# A minibinder against a DUF1579 protein, swap by swap

The target is a DUF1579 domain-containing protein from Sphingomonadaceae, possibly a single domain of a longer chain. The site is mostly beta strand, with aromatic, methionine and polar side chains, bordered by loops.

Target sequence: MTPSLALFVALQAAAPESAPPALAPELQPLAFLVGSCWRATFPGTAIVNTHCYSAMHGGRHVRNRHIVEGAPGPYSGETIFRWDPERAQIRYDYWGSDGGYSTGTVVATDDGLSFPEESYLGVRGQRLTMRAAMRDVGPEGYEGSSEMREGEGWREMWRMRFTRIGPAPAGD

Starting binder, 84 residues: DEEEEIREIIEEFLEYFRERAPDEEFLDRLFELFFVFLEENDYSSSDDDDDDDSDDFDFSSDDDDDEDLVELFQEFLNFFFRMV

Predicted complex (target, then binder):
Amino acid sequence: MTPSLALFVALQAAAPESAPPALAPELQPLAFLVGSCWRATFPGTAIVNTHCYSAMHGGRHVRNRHIVEGAPGPYSGETIFRWDPERAQIRYDYWGSDGGYSTGTVVATDDGLSFPEESYLGVRGQRLTMRAAMRDVGPEGYEGSSEMREGEGWREMWRMRFTRIGPAPAGD
Amino acid sequence: DEEEEIREIIEEFLEYFRERAPDEEFLDRLFELFFVFLEENDYSSSDDDDDDDSDDFDFSSDDDDDEDLVELFQEFLNFFFRMV
Repeated sequence: MTPSLALFVALQAAAPESAPPALAPELQPLAFLVGSCWRATFPGTAIVNTHCYSAMHGGRHVRNRHIVEGAPGPYSGETIFRWDPERAQIRYDYWGSDGGYSTGTVVATDDGLSFPEESYLGVRGQRLTMRAAMRDVGPEGYEGSSEMREGEGWREMWRMRFTRIGPAPAGD
Repeated sequence: DEEEEIREIIEEFLEYFRERAPDEEFLDRLFELFFVFLEENDYSSSDDDDDDDSDDFDFSSDDDDDEDLVELFQEFLNFFFRMV
């Protein structure tokens, strides 16, 4: 059975002309993530977290999708990063598969990214504040960490090494 | 003792991962963080060790409190696993 001429033409048209769009200048701090999937294992467990980052809307947004495998029940989430011109900040919204919702900001650092404060709202009205960082960034990986606010201080939740595992799917 | 009860609930969930066998240090950290999560949302009753507090509120084996703790732990796990 031979593929139809229509299918063959569609495949050719999609491949050669679709260079990935450049990120908007304001989103350039995220560029090292975009186009790749990254994976880490929670220390002391077999639980695996895989994140994929893609550009969308001509580089005016970045989409992250992730899945956690090996935990009780499946868990996944999606983040959309955007430039907030009113506050001159990169901001994001996160939606978890459990219905939870977070917002926060991200800023570039000398060796990666800082997520200085994220506000989480659970479906039952639970609230938490966290902060996170990506450090030691290179083409093959980075160290990710997060902390949960406890009173007026911070308590480390996890720290793990993410490695690049391949290209990400298109964001849109 | 509520810490021990919460720990037993956590361990019940983690029996689901018997073939994965998370180490003790991970479980201890998870327990500590879950306790912080409960306190930040006013679910801790560590200040309620006083037995004078007669709670007309819950008496049934179908009491939502046990189901609430299980659901809260599941939500905490999702929060703990979420990543920026």

All structures and binding outcomes here are computed, and none is measured. The binder meets the target with three helices, a connecting loop and its C-terminal tail. Each step modifies the template, meaning the best design so far, and swaps carry forward only when they improve on it.

## Step 1: E to K at position 71, F to K at position 80

After these swaps, the binder is predicted to lose affinity relative to the template. Binder E71 forms a salt bridge with target R124, while binder F80 lies against target F42, M157 and W158. The variant cannot be placed reliably. Charge repulsion and lost aromatic packing are both plausible causes, and this step cannot separate them.

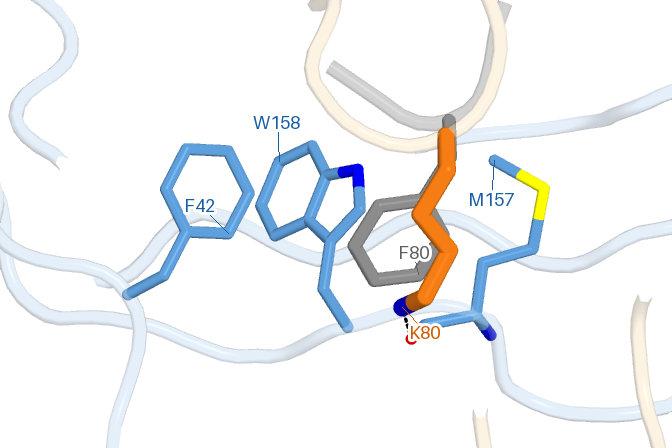
F to K at position 80 beside target F42, M157 and W158, with the old side chain gray, the new one orange and target residues blue. In every panel, a dashed line is a polar contact in that particular model; the text follows the consensus of the predictions, so the two can differ.

## Step 2: D to N at position 23

Variant and template are modelled to bind about equally. The binder's aspartate already rests on target G44. Asparagine keeps that contact and adds a hydrogen bond to the glycine backbone, but some packing lapses elsewhere, and the swap is left behind.

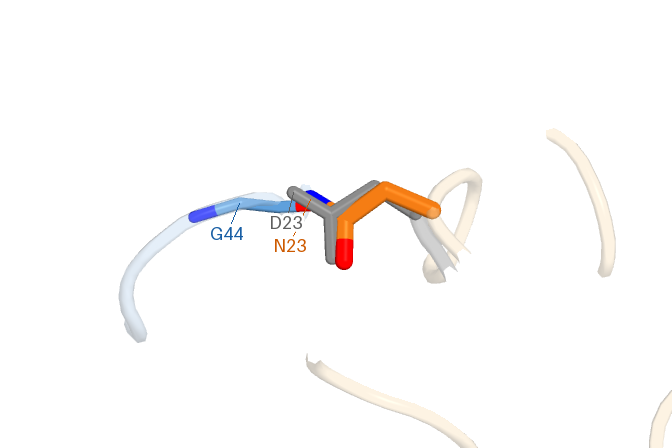
D to N at position 23, next to target G44.

## Step 3: V to H at position 36, F to Y at position 81

This variant is expected to bind less avidly than the template. Binder V36 meets target M148, E150 and R155, and binder F81 nestles among target F42, I47, V68 and A71. Both swaps add polarity where a nonpolar side chain fits, but without a dependable model of the complex, neither can be singled out.

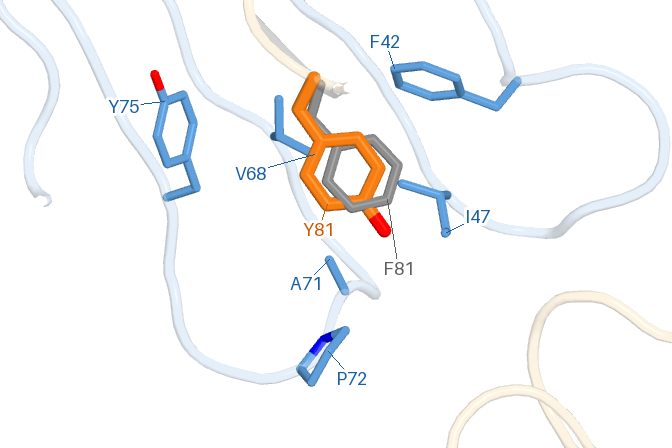
F to Y at position 81, among target F42, I47, V68 and A71.

## Step 4: E to R at positions 40 and 75

The computed call for this pair is a loss. Binder E40 hydrogen-bonds to the backbone of target G151, and binder E75 to target Q126. Arginine is longer, oppositely charged and a donor, so it may not reproduce those bonds, though the variant's placement is too uncertain to tell.

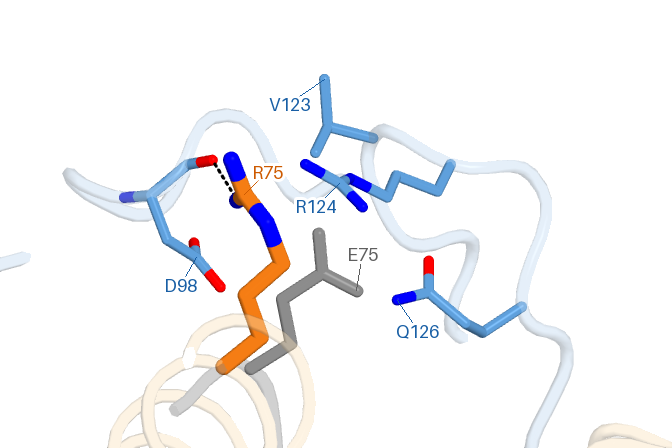
E to R at position 75, near target D98, R124 and Q126.

## Step 5: M to S at position 83

With this swap, the binder shows a large predicted gain in affinity. The methionine, in the binder's tail, leans on target H51, W158 and F162. Serine still touches W158, but hydrogen-bonds to target N49 and H51, while its backbone bonds to target H66. This polar spot seems to prefer a small hydroxyl group to a long, greasy chain. The variant becomes the template.

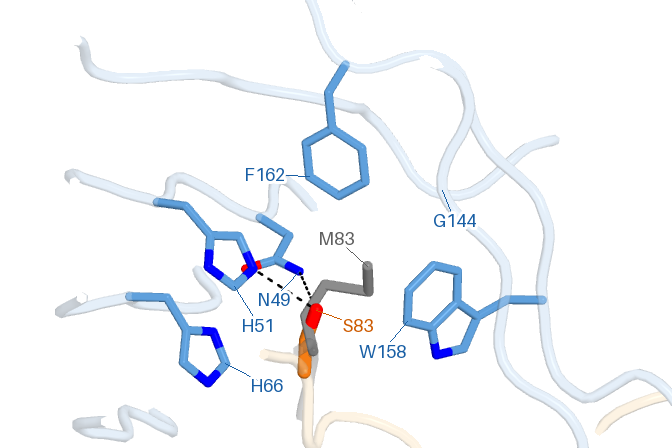
M to S at position 83, with target N49, H51, H66 and W158.

## Step 6: F to M at position 79

Set against the new template, this variant is predicted to bind about the same. Methionine keeps the ring's contacts with target Y120 and L128 and trades target R127 for Q126. A flexible hydrophobic chain apparently serves here, although some neighbouring hydrogen bonds drop out.

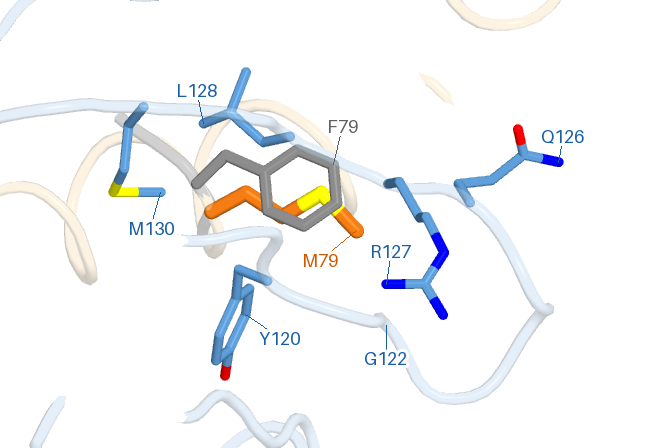
F to M at position 79, against target Y120, Q126, R127 and L128.

## Step 7: V to P at position 84

The proline variant is expected to bind about as well as the template. The binder's last residue keeps its backbone bond to target Y53 and its contact with target F115. It gives up target N64 and Y92 and reaches A132, seemingly an even exchange.

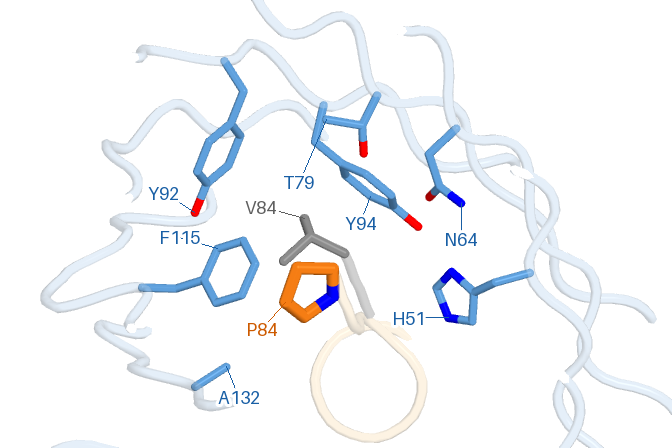
V to P at position 84, near target N64, Y92, F115 and A132.

## Step 8: V to I at position 84

The modelled call for isoleucine is no change. Like valine, it bonds through its backbone to target Y53 and touches target Y92 and F115. It also reaches the target's own F81 but loses the bond to target N64, so the extra carbon brings no evident benefit.

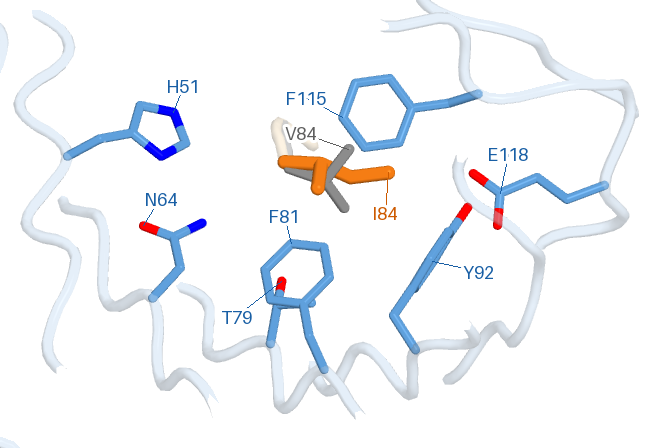
V to I at position 84, among target F81, Y92 and F115.

## Step 9: R to F at position 20, F to Y at position 80

After both swaps, the binder is predicted to gain affinity. In the template, binder R20 has no lasting partner, whereas phenylalanine settles against target G70. Binder Y80 preserves the contacts with target F42, M157 and W158, including the backbone bond to W158. The new loop contact is a tempting explanation, but neither swap is tested alone. Both enter the template.

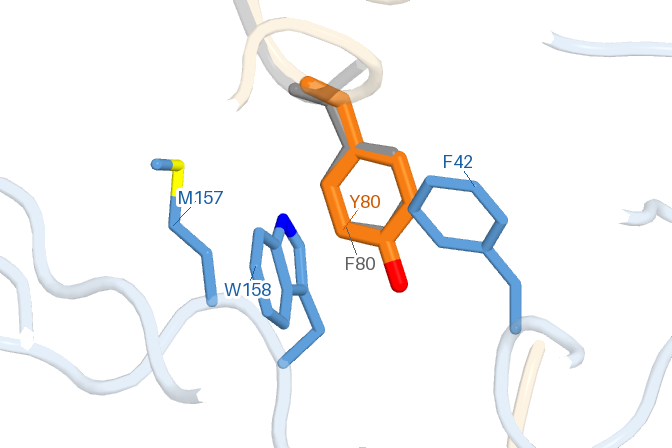
F to Y at position 80, beside target F42, M157 and W158.

## Step 10: V to P at position 84

Compared with the updated template, the proline variant has about the same computed affinity. It again holds target Y53 and F115 and picks up A132, this time releasing target F81 and Y92. Valine stays.

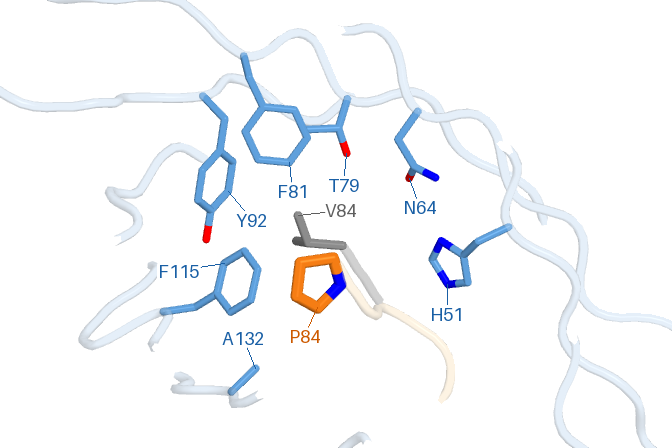
V to P at position 84, with target F81, Y92, F115 and A132.

## Step 11: F to M at position 79

This variant is predicted to bind about as avidly as the template. Methionine retains target Y120 and L128 and adds Q126, while binder Y80, R82 and S83 shed hydrogen bonds. As before, the ring looks replaceable, but replacing it earns nothing.

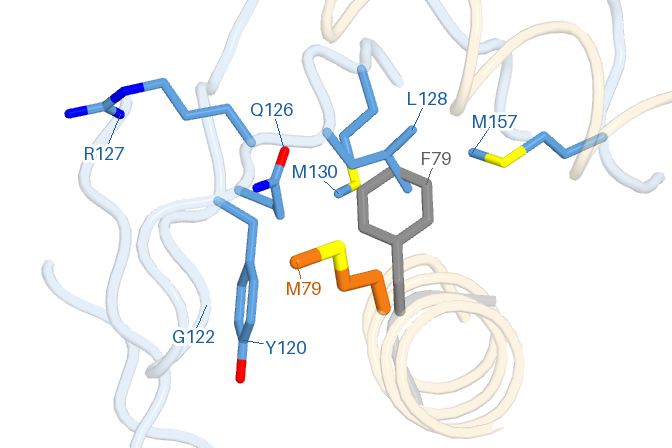
F to M at position 79, near target Y120, Q126 and L128.

## Step 12: A to G at position 21

The predicted call for glycine is a gain. The alanine only grazes target G44 and T45, and glycine just brushes G44, so direct contacts explain little. Next door, however, binder P22 now rests on target T45. Glycine's backbone freedom may let the binder's loop settle more comfortably. The swap joins the template.

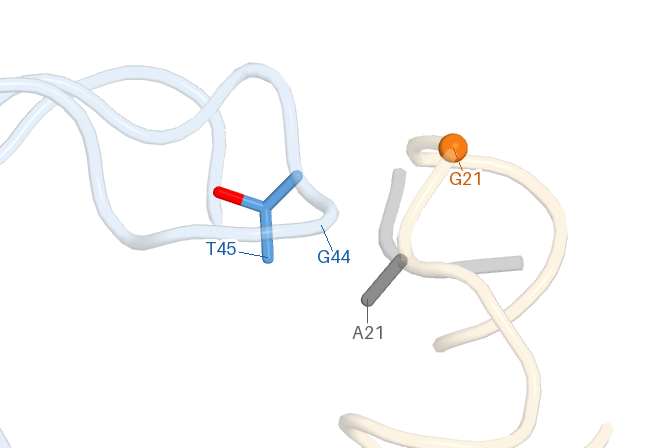
A to G at position 21, beside target G44 and T45.

## Step 13: F to R at position 81

After this swap, the binder is expected to lose affinity. Binder F81 contacts target F42, I47, V68, A71 and Y75. Arginine keeps V68 and Y75 and hydrogen-bonds to the backbone of target G73, but abandons the rest. That bond probably cannot repay the loss of a ring in a hydrophobic pocket.

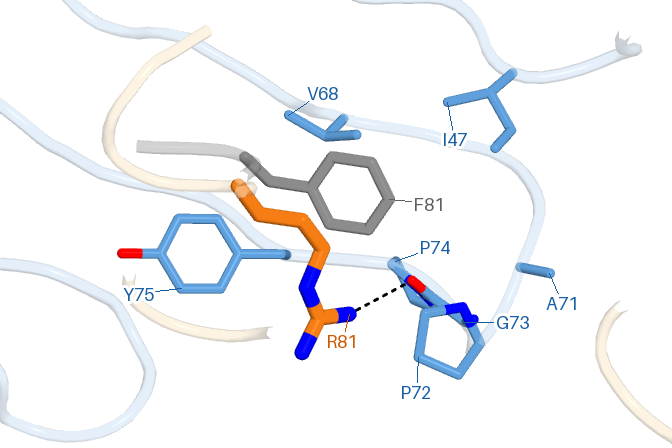
F to R at position 81, among target I47, V68, G73 and Y75.

## Step 14: E to D at position 75

Variant and template come out level in predicted affinity. The binder's glutamate now simply lies against target R124, while aspartate makes a salt bridge to it and a hydrogen bond to target Q126. The contacts look better and do not explain the tie.

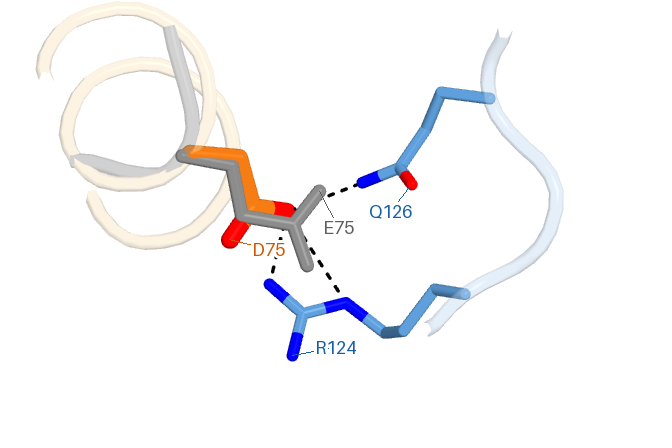
E to D at position 75, with target R124 and Q126.

## Step 15: F to H at position 26

The histidine variant is modelled to bind less avidly than the template. Binder F26 sits on target T45, whereas histidine shifts to target P43 and G44. Binder F17 also loses target I47, and binder F20 loses target A71 and P72. The more polar ring may disturb the seating of helix 1.

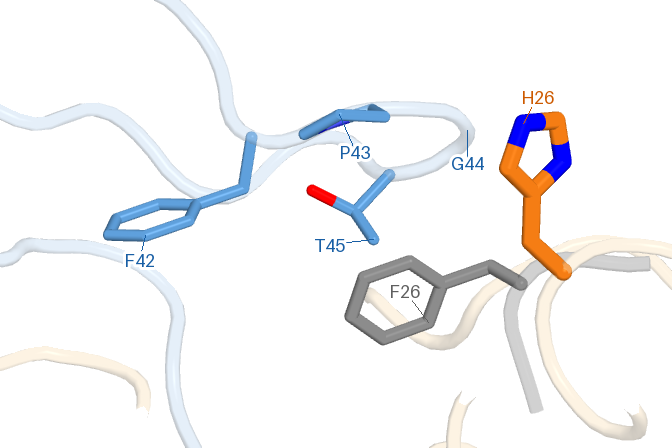
F to H at position 26, along target P43, G44 and T45.

## Step 16: R to F at position 18, F to R at position 81

The computed call for this combination is a loss. Binder R18 has no stable contact, and its replacement only skims target A71. Binder R81 again bonds to target G73 while giving up F42, I47 and A71. Since that swap is unfavorable alone, it is the likelier cause, and the new phenylalanine does not rescue it.

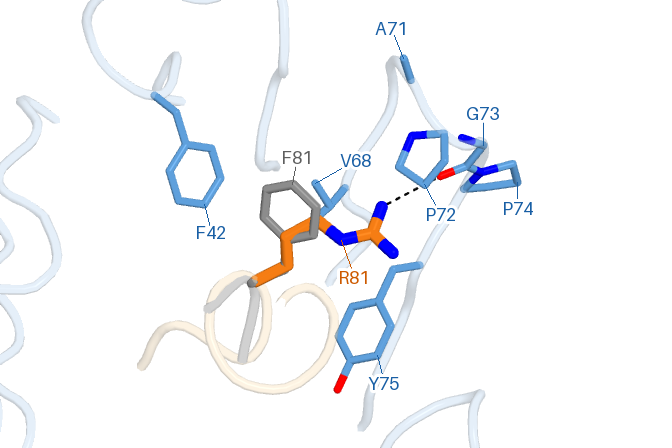
F to R at position 81, near target F42, V68, G73 and Y75.

## The resulting binder

The best design overall comes from step 12. It carries R to F at position 20, A to G at position 21, F to Y at position 80 and M to S at position 83. It is predicted to bind far better than the start, and its interface is modelled with confidence.

Final sequence: DEEEEIREIIEEFLEYFREFGPDEEFLDRLFELFFVFLEENDYSSSDDDDDDDSDDFDFSSDDDDDEDLVELFQEFLNFYFRSV

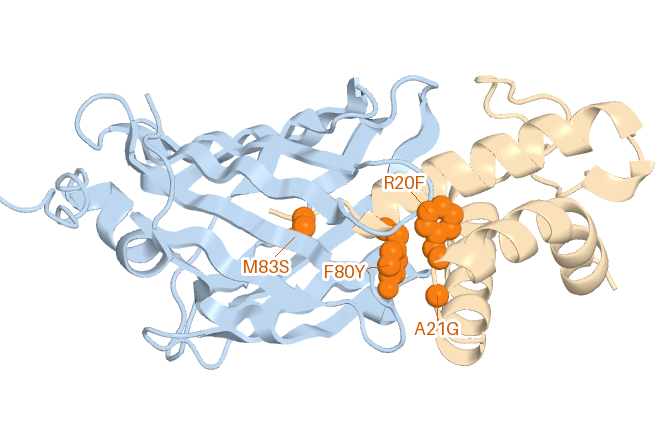
The whole final complex, with the target pale blue, the binder pale orange and side chains that differ from the start as orange spheres.

## What this target wants

The predictions favor a hydrophobic end to helix 3, followed by a tail that makes hydrogen bonds. Binder position 79 accepts phenylalanine or methionine, position 80 suits an aromatic ring, and position 81 does best with phenylalanine. The clearest preference is serine over methionine at 83, facing target N49 and H51. Beside it, binder R82, never varied, pairs with target E118, and position 84 accepts valine, isoleucine or proline, each keeping the backbone bond to target Y53.

Along the target's loops, the models favor glycine at binder position 21 and phenylalanine at 26, plus phenylalanine at 20 when introduced with tyrosine at 80. They argue against arginine at 81 and histidine at 26. Lysines at 71 and 80, arginines at 40 and 75, and histidine at 36 with tyrosine at 81 are disfavored as pairs. An added hydrogen bond does not by itself promise better predicted binding, particularly when it costs hydrophobic packing.